Substitutions at a nanobody interface with a DUF5615 family PIN-like protein

The site on this DUF5615 family PIN-like protein from Cytophagales posed a mixed chemical problem. Hydrocarbon side chains lay beside acidic groups and exposed backbone, so a binder had to cover nonpolar surface while supplying partners for polar atoms that would otherwise face water. Nothing was measured in the laboratory, and all structures and outcomes came from computational prediction.

Target sequence: MIVADESLNANFTHELRKLGYEIYAIQESDAGISDKEVIEISKRLGSILITEDKDFGEWIFSHHIKDLSVIFLRYEKKYFEKVLNALIDSLNQIDQEPDYQFITITKDKIRKRKL

Starting nanobody sequence: QVQLQESGGGLVQAGGSLRLSCAASGRTFNNYKMGWFRQAPGKEREFVAAVRGIEGSTYYADSVKGRFTISRDNAKNTVFLQMNSLKPEDTAVYYCAGLSRLKSVYRPENYRYWGKGTQVTVSS

Modelled complex:
Amino acid sequence: MIVADESLNANFTHELRKLGYEIYAIQESDAGISDKEVIEISKRLGSILITEDKDFGEWIFSHHIKDLSVIFLRYEKKYFEKVLNALIDSLNQIDQEPDYQFITITKDKIRKRKL
Amino acid sequence: QVQLQESGGGLVQAGGSLRLSCAASGRTFNNYKMGWFRQAPGKEREFVAAVRGIEGSTYYADSVKGRFTISRDNAKNTVFLQMNSLKPEDTAVYYCAGLSRLKSVYRPENYRYWGKGTQVTVSS
Repeated sequence: MIVADESLNANFTHELRKLGYEIYAIQESDAGISDKEVIEISKRLGSILITEDKDFGEWIFSHHIKDLSVIFLRYEKKYFEKVLNALIDSLNQIDQEPDYQFITITKDKIRKRKL
Repeated sequence: QVQLQESGGGLVQAGGSLRLSCAASGRTFNNYKMGWFRQAPGKEREFVAAVRGIEGSTYYADSVKGRFTISRDNAKNTVFLQMNSLKPEDTAVYYCAGLSRLKSVYRPENYRYWGKGTQVTVSS
């Protein structure tokens, strides 16, 4: 399962669902909950968390969260398709990876950090 | 290599019960979604039930809700389908299948691993 943080552009949720991904979207089910609650849901579901919120990324490191894989997207909307393709590649890699990871995706690069 | 092997099929009278098992080998499936499909002669393979690996949430086709129960034992790498109140229209080959935790359970094309199937025959 993928958890889509409330900050995630709903177009990513739409395109991923077209490709057969199962997504728990916070915006749809639990709008307005705290970052702590999003993390608790994500761990309970055994999910990969996707977010565009920079402060969420900082929260994960400051609280030493090491048992949840996270994909952080930072991009301009004109690069949506390029970032979507990189997101799909990263999802497939994490799905095969035993370790928890924090992945940052921009228009130009994918940066991976083991948690 | 990964193998899924179904067992527990057979002949049963309408109203009866069967318990199907699916033993997985070649890797641990603890994080995988596991499911059951069935195919009657001359029909398309249809979704029956699925279960998630970690949180254990279950999914059922409307035609089997309340009659069938899916469960799993991750320590034994095994998934089960308890079939109660069986009807003649439940007659089919039942397939165990596995898919990524990221994919929807309802699409047969999302399943990467398939068993060879076990026959269930429900007589009137």

Residues are numbered sequentially along each chain, not by an antibody scheme, and all substitutions were in the nanobody. In the starting model, CDR3 ran along the target's backbone around G20 and E22 and reached its helical residues L91 and D95. CDR2 lay near target M1, R44 and L45, while CDR1 and CDR2 both met target E22. Each candidate was made from, and compared with, the best design so far, initially this starting sequence.

The first candidate, K33T with R52L and L102F, gave a large predicted loss and could not be placed reliably on the target. Threonine could not reproduce the salt bridge from K33 in CDR1 to target E22, and R52 in CDR2 had rested on target M1. In CDR3, L102 had nestled among target Y21, I48, L91 and D95, where a rigid ring may have fitted poorly.

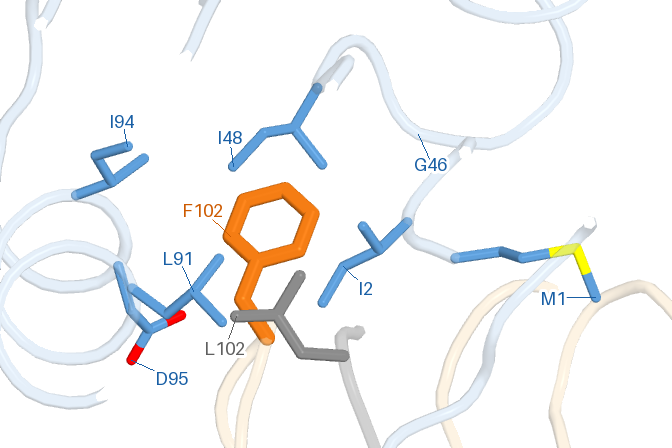
L102F near target I48, L91 and D95, with the old side chain gray, the new one orange and target residues blue. The close-ups each come from a single predicted structure, whose polar contacts are dashed; the text follows the consensus of the predictions, so the two can differ.

Y59K, S100P and R101T were predicted to be strongly deleterious, leaving the binding mode uncertain. Y59 in CDR2 had hydrogen-bonded to target E22, while S100 and R101 in CDR3 had held target D95 by a hydrogen bond and a salt bridge. Both hydroxyls and the arginine's charge were removed together, so their contributions could not be separated.

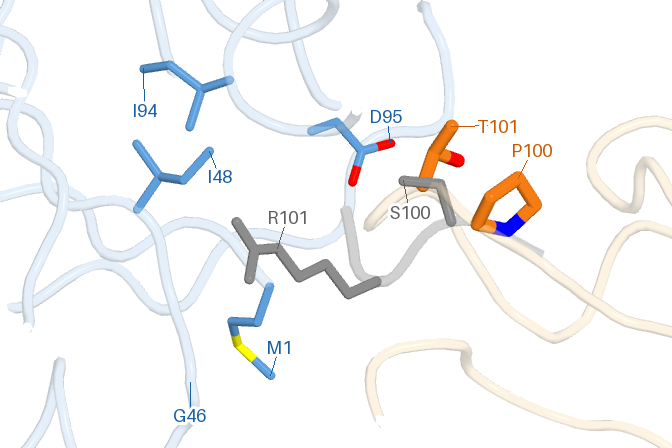
R101T and S100P, laid onto the earlier design's pose, near target M1, I94 and D95.

A large predicted loss also followed R52Y, S104P and N110V, with no dependable complex. S104 and N110 in CDR3 had both hydrogen-bonded to the backbone of target G20. Proline lacks a backbone NH and valine a polar side chain, so either could have disturbed this pairing.

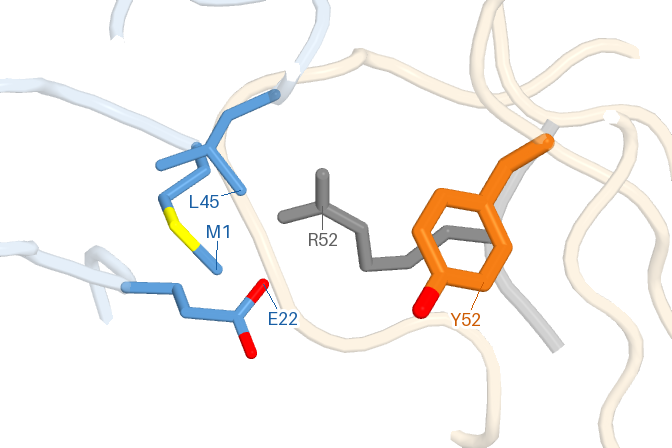
R52Y near target M1, E22 and L45.

L102F, S104G and N110I were strongly deleterious in the prediction, and the orientation was again unresolved. Besides enlarging residue 102, they replaced both partners of target G20. Glycine can still form backbone hydrogen bonds, but its flexibility may have loosened the loop.

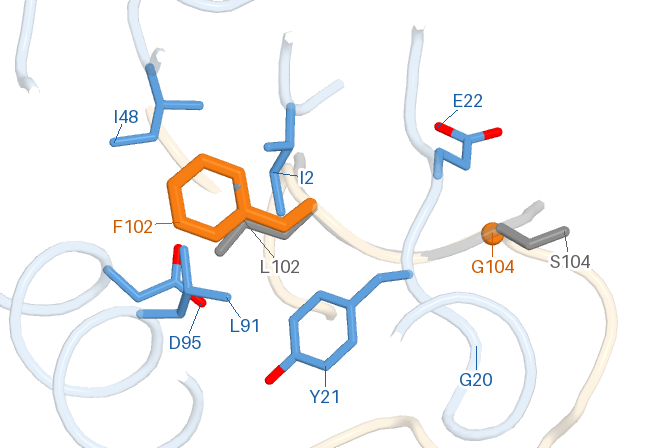
L102F and S104G near target G20, Y21, I48 and L91.

Combining E55S, R101S and L102M brought a large predicted loss and no trustworthy placement. E55 in CDR2 had lain against target R44 and L45, a reach that serine lacks. The candidate also gave up the charge facing target D95 and exchanged the branched leucine for a more flexible chain.

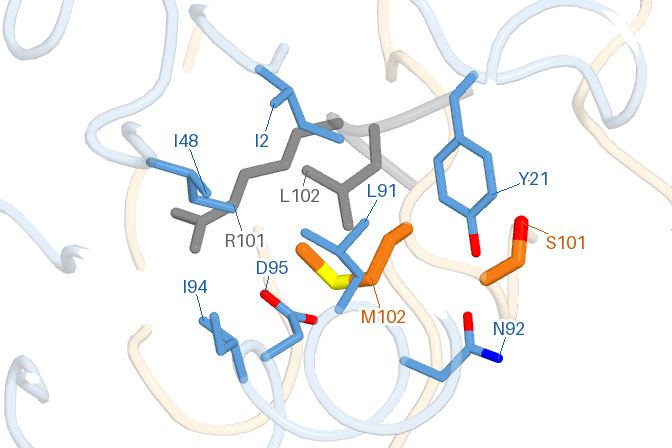
L102M and R101S near target Y21, I48, L91 and D95.

E55R, Y59R and L102Y were predicted to be highly deleterious, and no clear binding mode emerged. Arginine at 55 would have brought positive charge toward target R44, and tyrosine at 102 a bulky, polar-tipped ring toward target I48 and L91. Either might have outweighed any attraction between R59 and target E22.

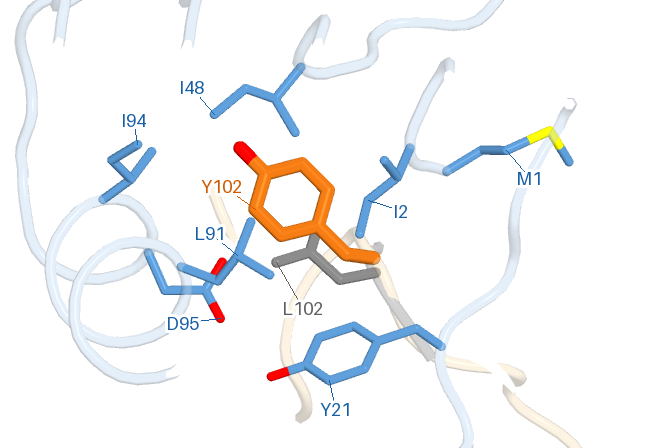
L102Y near target Y21, I48, L91 and D95.

R52F, S100A and N110M produced a predicted loss. F52 only grazed target G46 instead of resting on M1, and neighboring CDR2 contacts with target G46 and R44 disappeared. A100 lost the hydrogen bond to target D95, and M110 lay against target L19 and G20 without bonding to the backbone. The new nonpolar contacts apparently did not compensate.

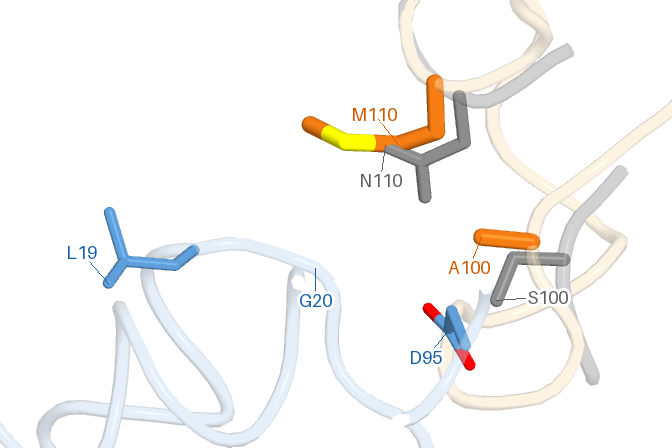
N110M and S100A near target L19, G20 and D95.

S100N, K103W and R107N, all in CDR3, were predicted to be neutral and were not retained. N100 preserved the hydrogen bond to target D95. W103 traded lysine's bond to the backbone of target L19 for broader contact across L19, G20 and Y21. N107 gave up arginine's bonds to the backbone of target R17 and K18, and N110 released target G20, suggesting that these bonds were dispensable or offset by the tryptophan.

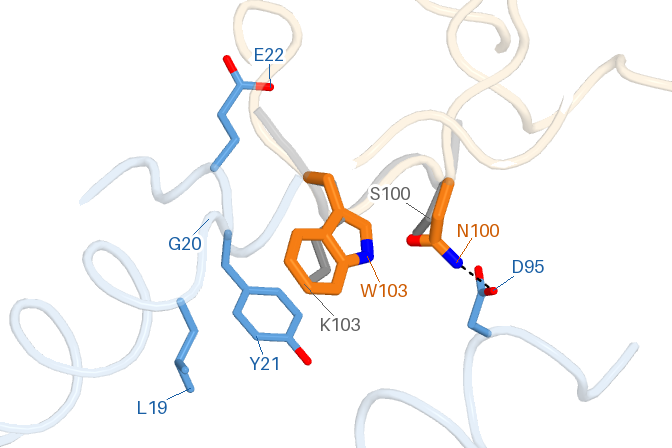
K103W and S100N near target L19, G20, Y21 and D95.

With R52V, S104Y and R107D, the predicted loss was large and the complex poorly defined. Valine shortened the side chain that had reached target M1, and tyrosine added bulk beside target G20. Aspartate could not donate the hydrogen bonds that R107 had offered the target's backbone.

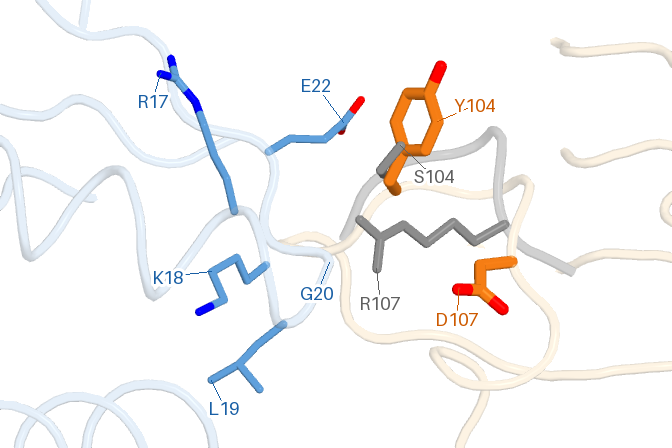
S104Y and R107D near target R17, K18 and G20.

E55R, Y59F and L102A were predicted to be strongly deleterious. The nanobody shifted, R55 scarcely met target R44, and F59, lacking a hydroxyl, lost the hydrogen bond to target E22. A102 kept its backbone bond to E22 and touched target I2 and Y21, but no longer reached I48, L91 or D95. Backbone pairing thus survived while the hydrophobic patch was probably left underfilled.

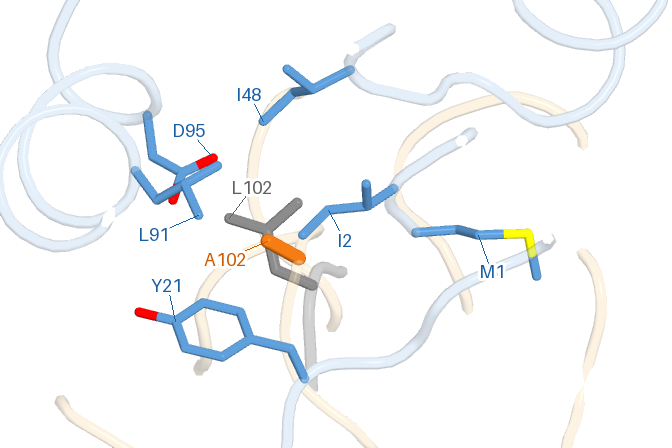
L102A near target I2, Y21, I48 and L91.

The CDR3 substitutions K103L, S104N and V105P yielded a predicted gain. L103 stayed against target Y21 while giving up lysine's bond to the backbone of target L19, and N104 kept the backbone pairing with target G20. P105 brushed target E22, which valine had not steadily reached, and Y59 added close contact with E22, although R107 released target R17. A nonpolar neighbor for the tyrosine and a proline-stiffened loop were plausible causes, but neither was isolated. This candidate became the best design so far.

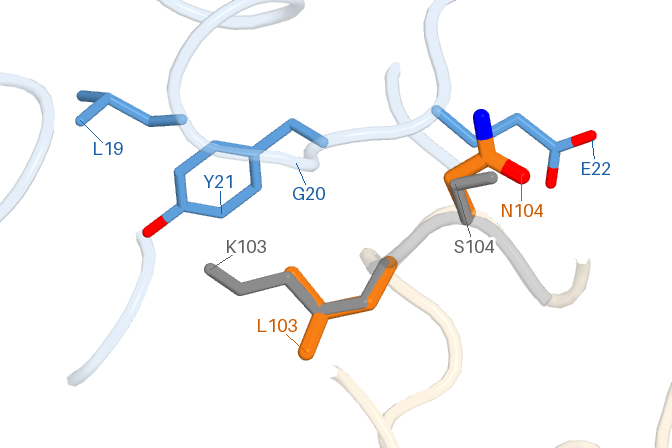
K103L and S104N near target G20, Y21 and E22.

On this new background, S100N, R101K and N104L were predicted to be deleterious. N100 bonded to the backbone of target L91 instead of to D95. K101 retained the backbone pairing with target M1 but lost arginine's salt bridge to D95 and its bond to target G46. L104 still paired with target G20, although R107 and N110 withdrew from it. Losing both polar links to D95 may have contributed.

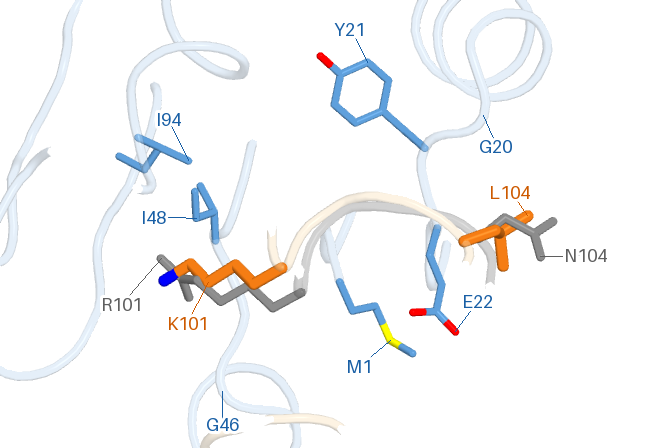
R101K and N104L near target M1, G20, E22 and G46.

E55R, L102P and N104L led to a large predicted loss, with no credible placement. Proline removed the backbone NH available for pairing with target E22, along with leucine's reach toward target I48 and L91. Arginine again introduced a like charge near target R44.

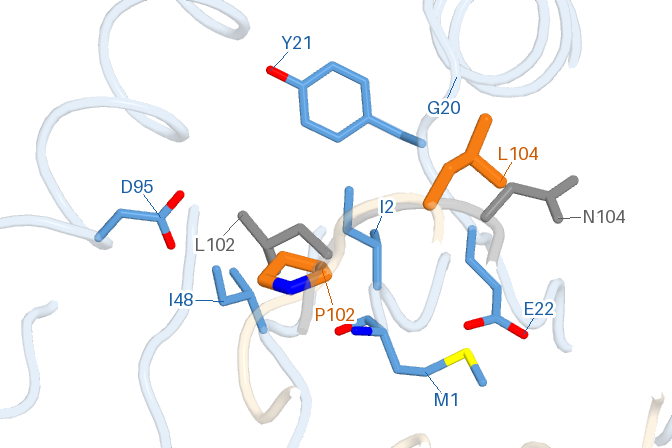
L102P and N104L near target G20, Y21, E22 and I48.

Y59I, S100R and R107V amounted to a predicted loss. R100 formed a salt bridge with target D95 and a hydrogen bond to target N92, but I59 lost hold of target E22 and V107 of target G20. The added charge pair apparently could not make up for the contacts surrendered.

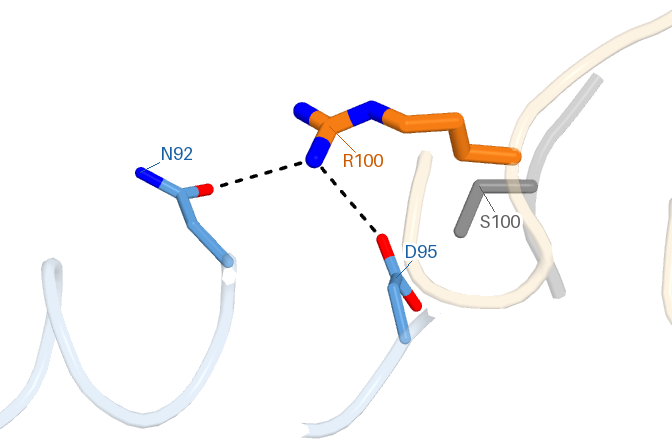
S100R near target N92 and D95.

The prediction for E55Q, L103N and R107H was strongly deleterious. Q55 bonded to the backbone of target R44 but left L45, and N103 exchanged contact with target Y21 for a bond to the backbone of G20. H107 and N110 made no lasting link to G20. Uncovering the tyrosine and removing the negative charge beside R44 may have cost more than the new bonds returned.

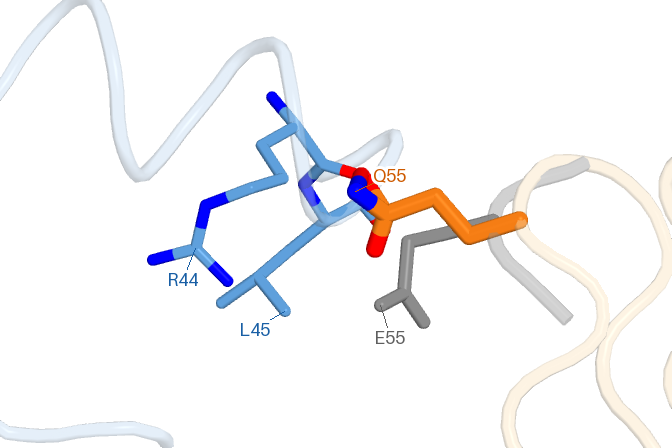
E55Q near target R44 and L45.

E55W, Y59R and L103R caused a large predicted loss and left the pose in doubt. They removed the acid beside target R44, the phenol bonded to target E22 and the leucine against target Y21. Positive charge at 103 was unlikely to be the whole explanation, since the starting design had accommodated lysine there.

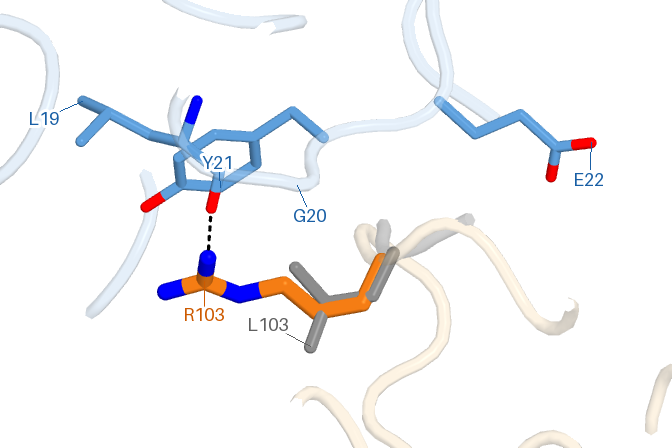
L103R near target L19, G20 and Y21.

L102I, L103F and P105G were predicted to be deleterious. I102 kept most of leucine's partners but touched target I2 instead of I48, and F103 still met target Y21. G105 had no steady contact, Y59 lost target E22, and R107 left target G20. Altered branching at 102 or a more mobile loop could have been responsible.

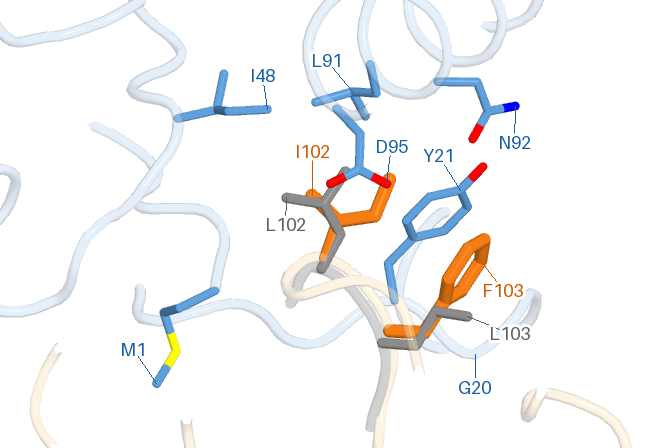
L102I and L103F near target Y21, I48 and L91.

N31R, R107I and E109G were predicted to be beneficial and were carried forward. N31 in CDR1 had made no stable contact, whereas R31 hydrogen-bonded to the backbone of target D95 and E97. I107 touched target G20 more lightly than arginine had, and residue 109 in CDR3 stayed clear of the target. The long, positive side chain reaching an acidic stretch was the likeliest contributor, although it was not tested alone.

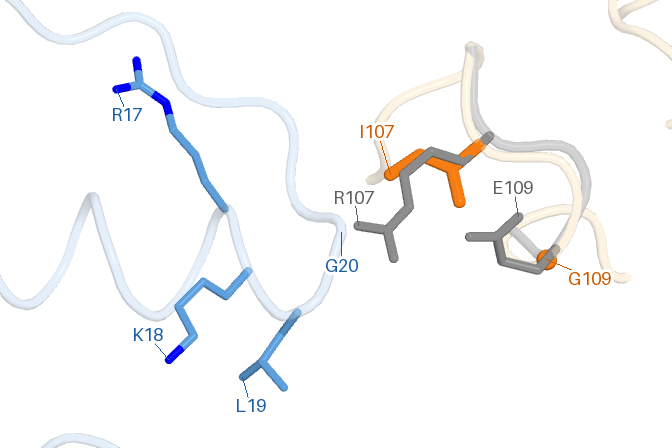
R107I and E109G near target R17, K18, L19 and G20.

G56L, R101S and R112K were neutral in the prediction and were not adopted. Residue 56 in CDR2 and residue 112 in CDR3 made no persistent contact before or after. S101 lost the salt bridge to target D95 but kept the backbone pairing with target M1, while I54 regained contact with target G46. The salt bridge therefore seemed dispensable here, possibly because R31 also engaged that region.

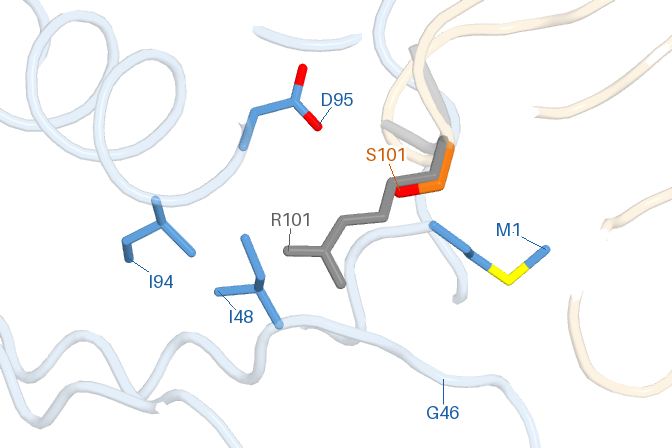
R101S near target M1, G46 and D95.

The best design overall carried N31R, K103L, S104N, V105P, R107I and E109G. It had a confidently modelled interface and represented a large predicted gain over the start.

Final nanobody sequence: QVQLQESGGGLVQAGGSLRLSCAASGRTFNRYKMGWFRQAPGKEREFVAAVRGIEGSTYYADSVKGRFTISRDNAKNTVFLQMNSLKPEDTAVYYCAGLSRLLNPYIPGNYRYWGKGTQVTVSS

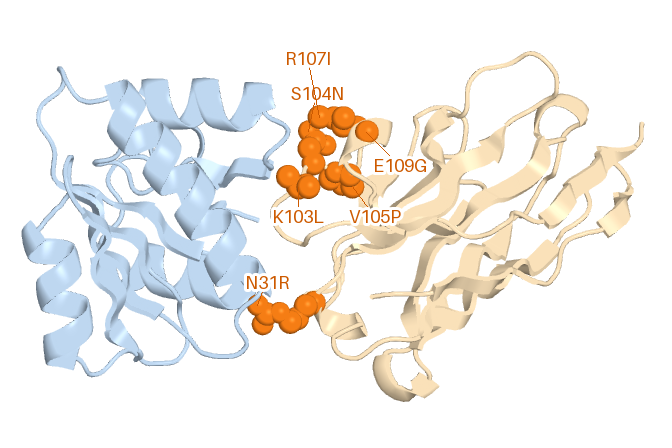
The final complex, with the target pale blue, the nanobody pale orange and side chains that differ from the start as orange spheres.

Overall, the predictions favored a CDR3 that paired its backbone with target M1, E22 and G20 through positions 101, 102 and 104. They favored leucine at 102 against target Y21, I48 and L91, leucine at 103 beside Y21, and asparagine at 104 followed by proline. Around this core, the preferred arrangement placed K33 and Y59 at target E22, a small hydrogen-bonding residue at 100 facing target D95, and R31 at the backbone of target D95 and E97. It also kept R52 near target M1 and L45, E55 beside target R44, and N110 at target G20. The side chains at 101 and 107 appeared more negotiable.

The predictions disfavored resizing or reshaping L102, replacing R52, E55 or Y59, putting a nonpolar residue at 110, and introducing proline at 100, 102 or 104. Because substitutions were always made in groups, these preferences remained inferences about individual positions.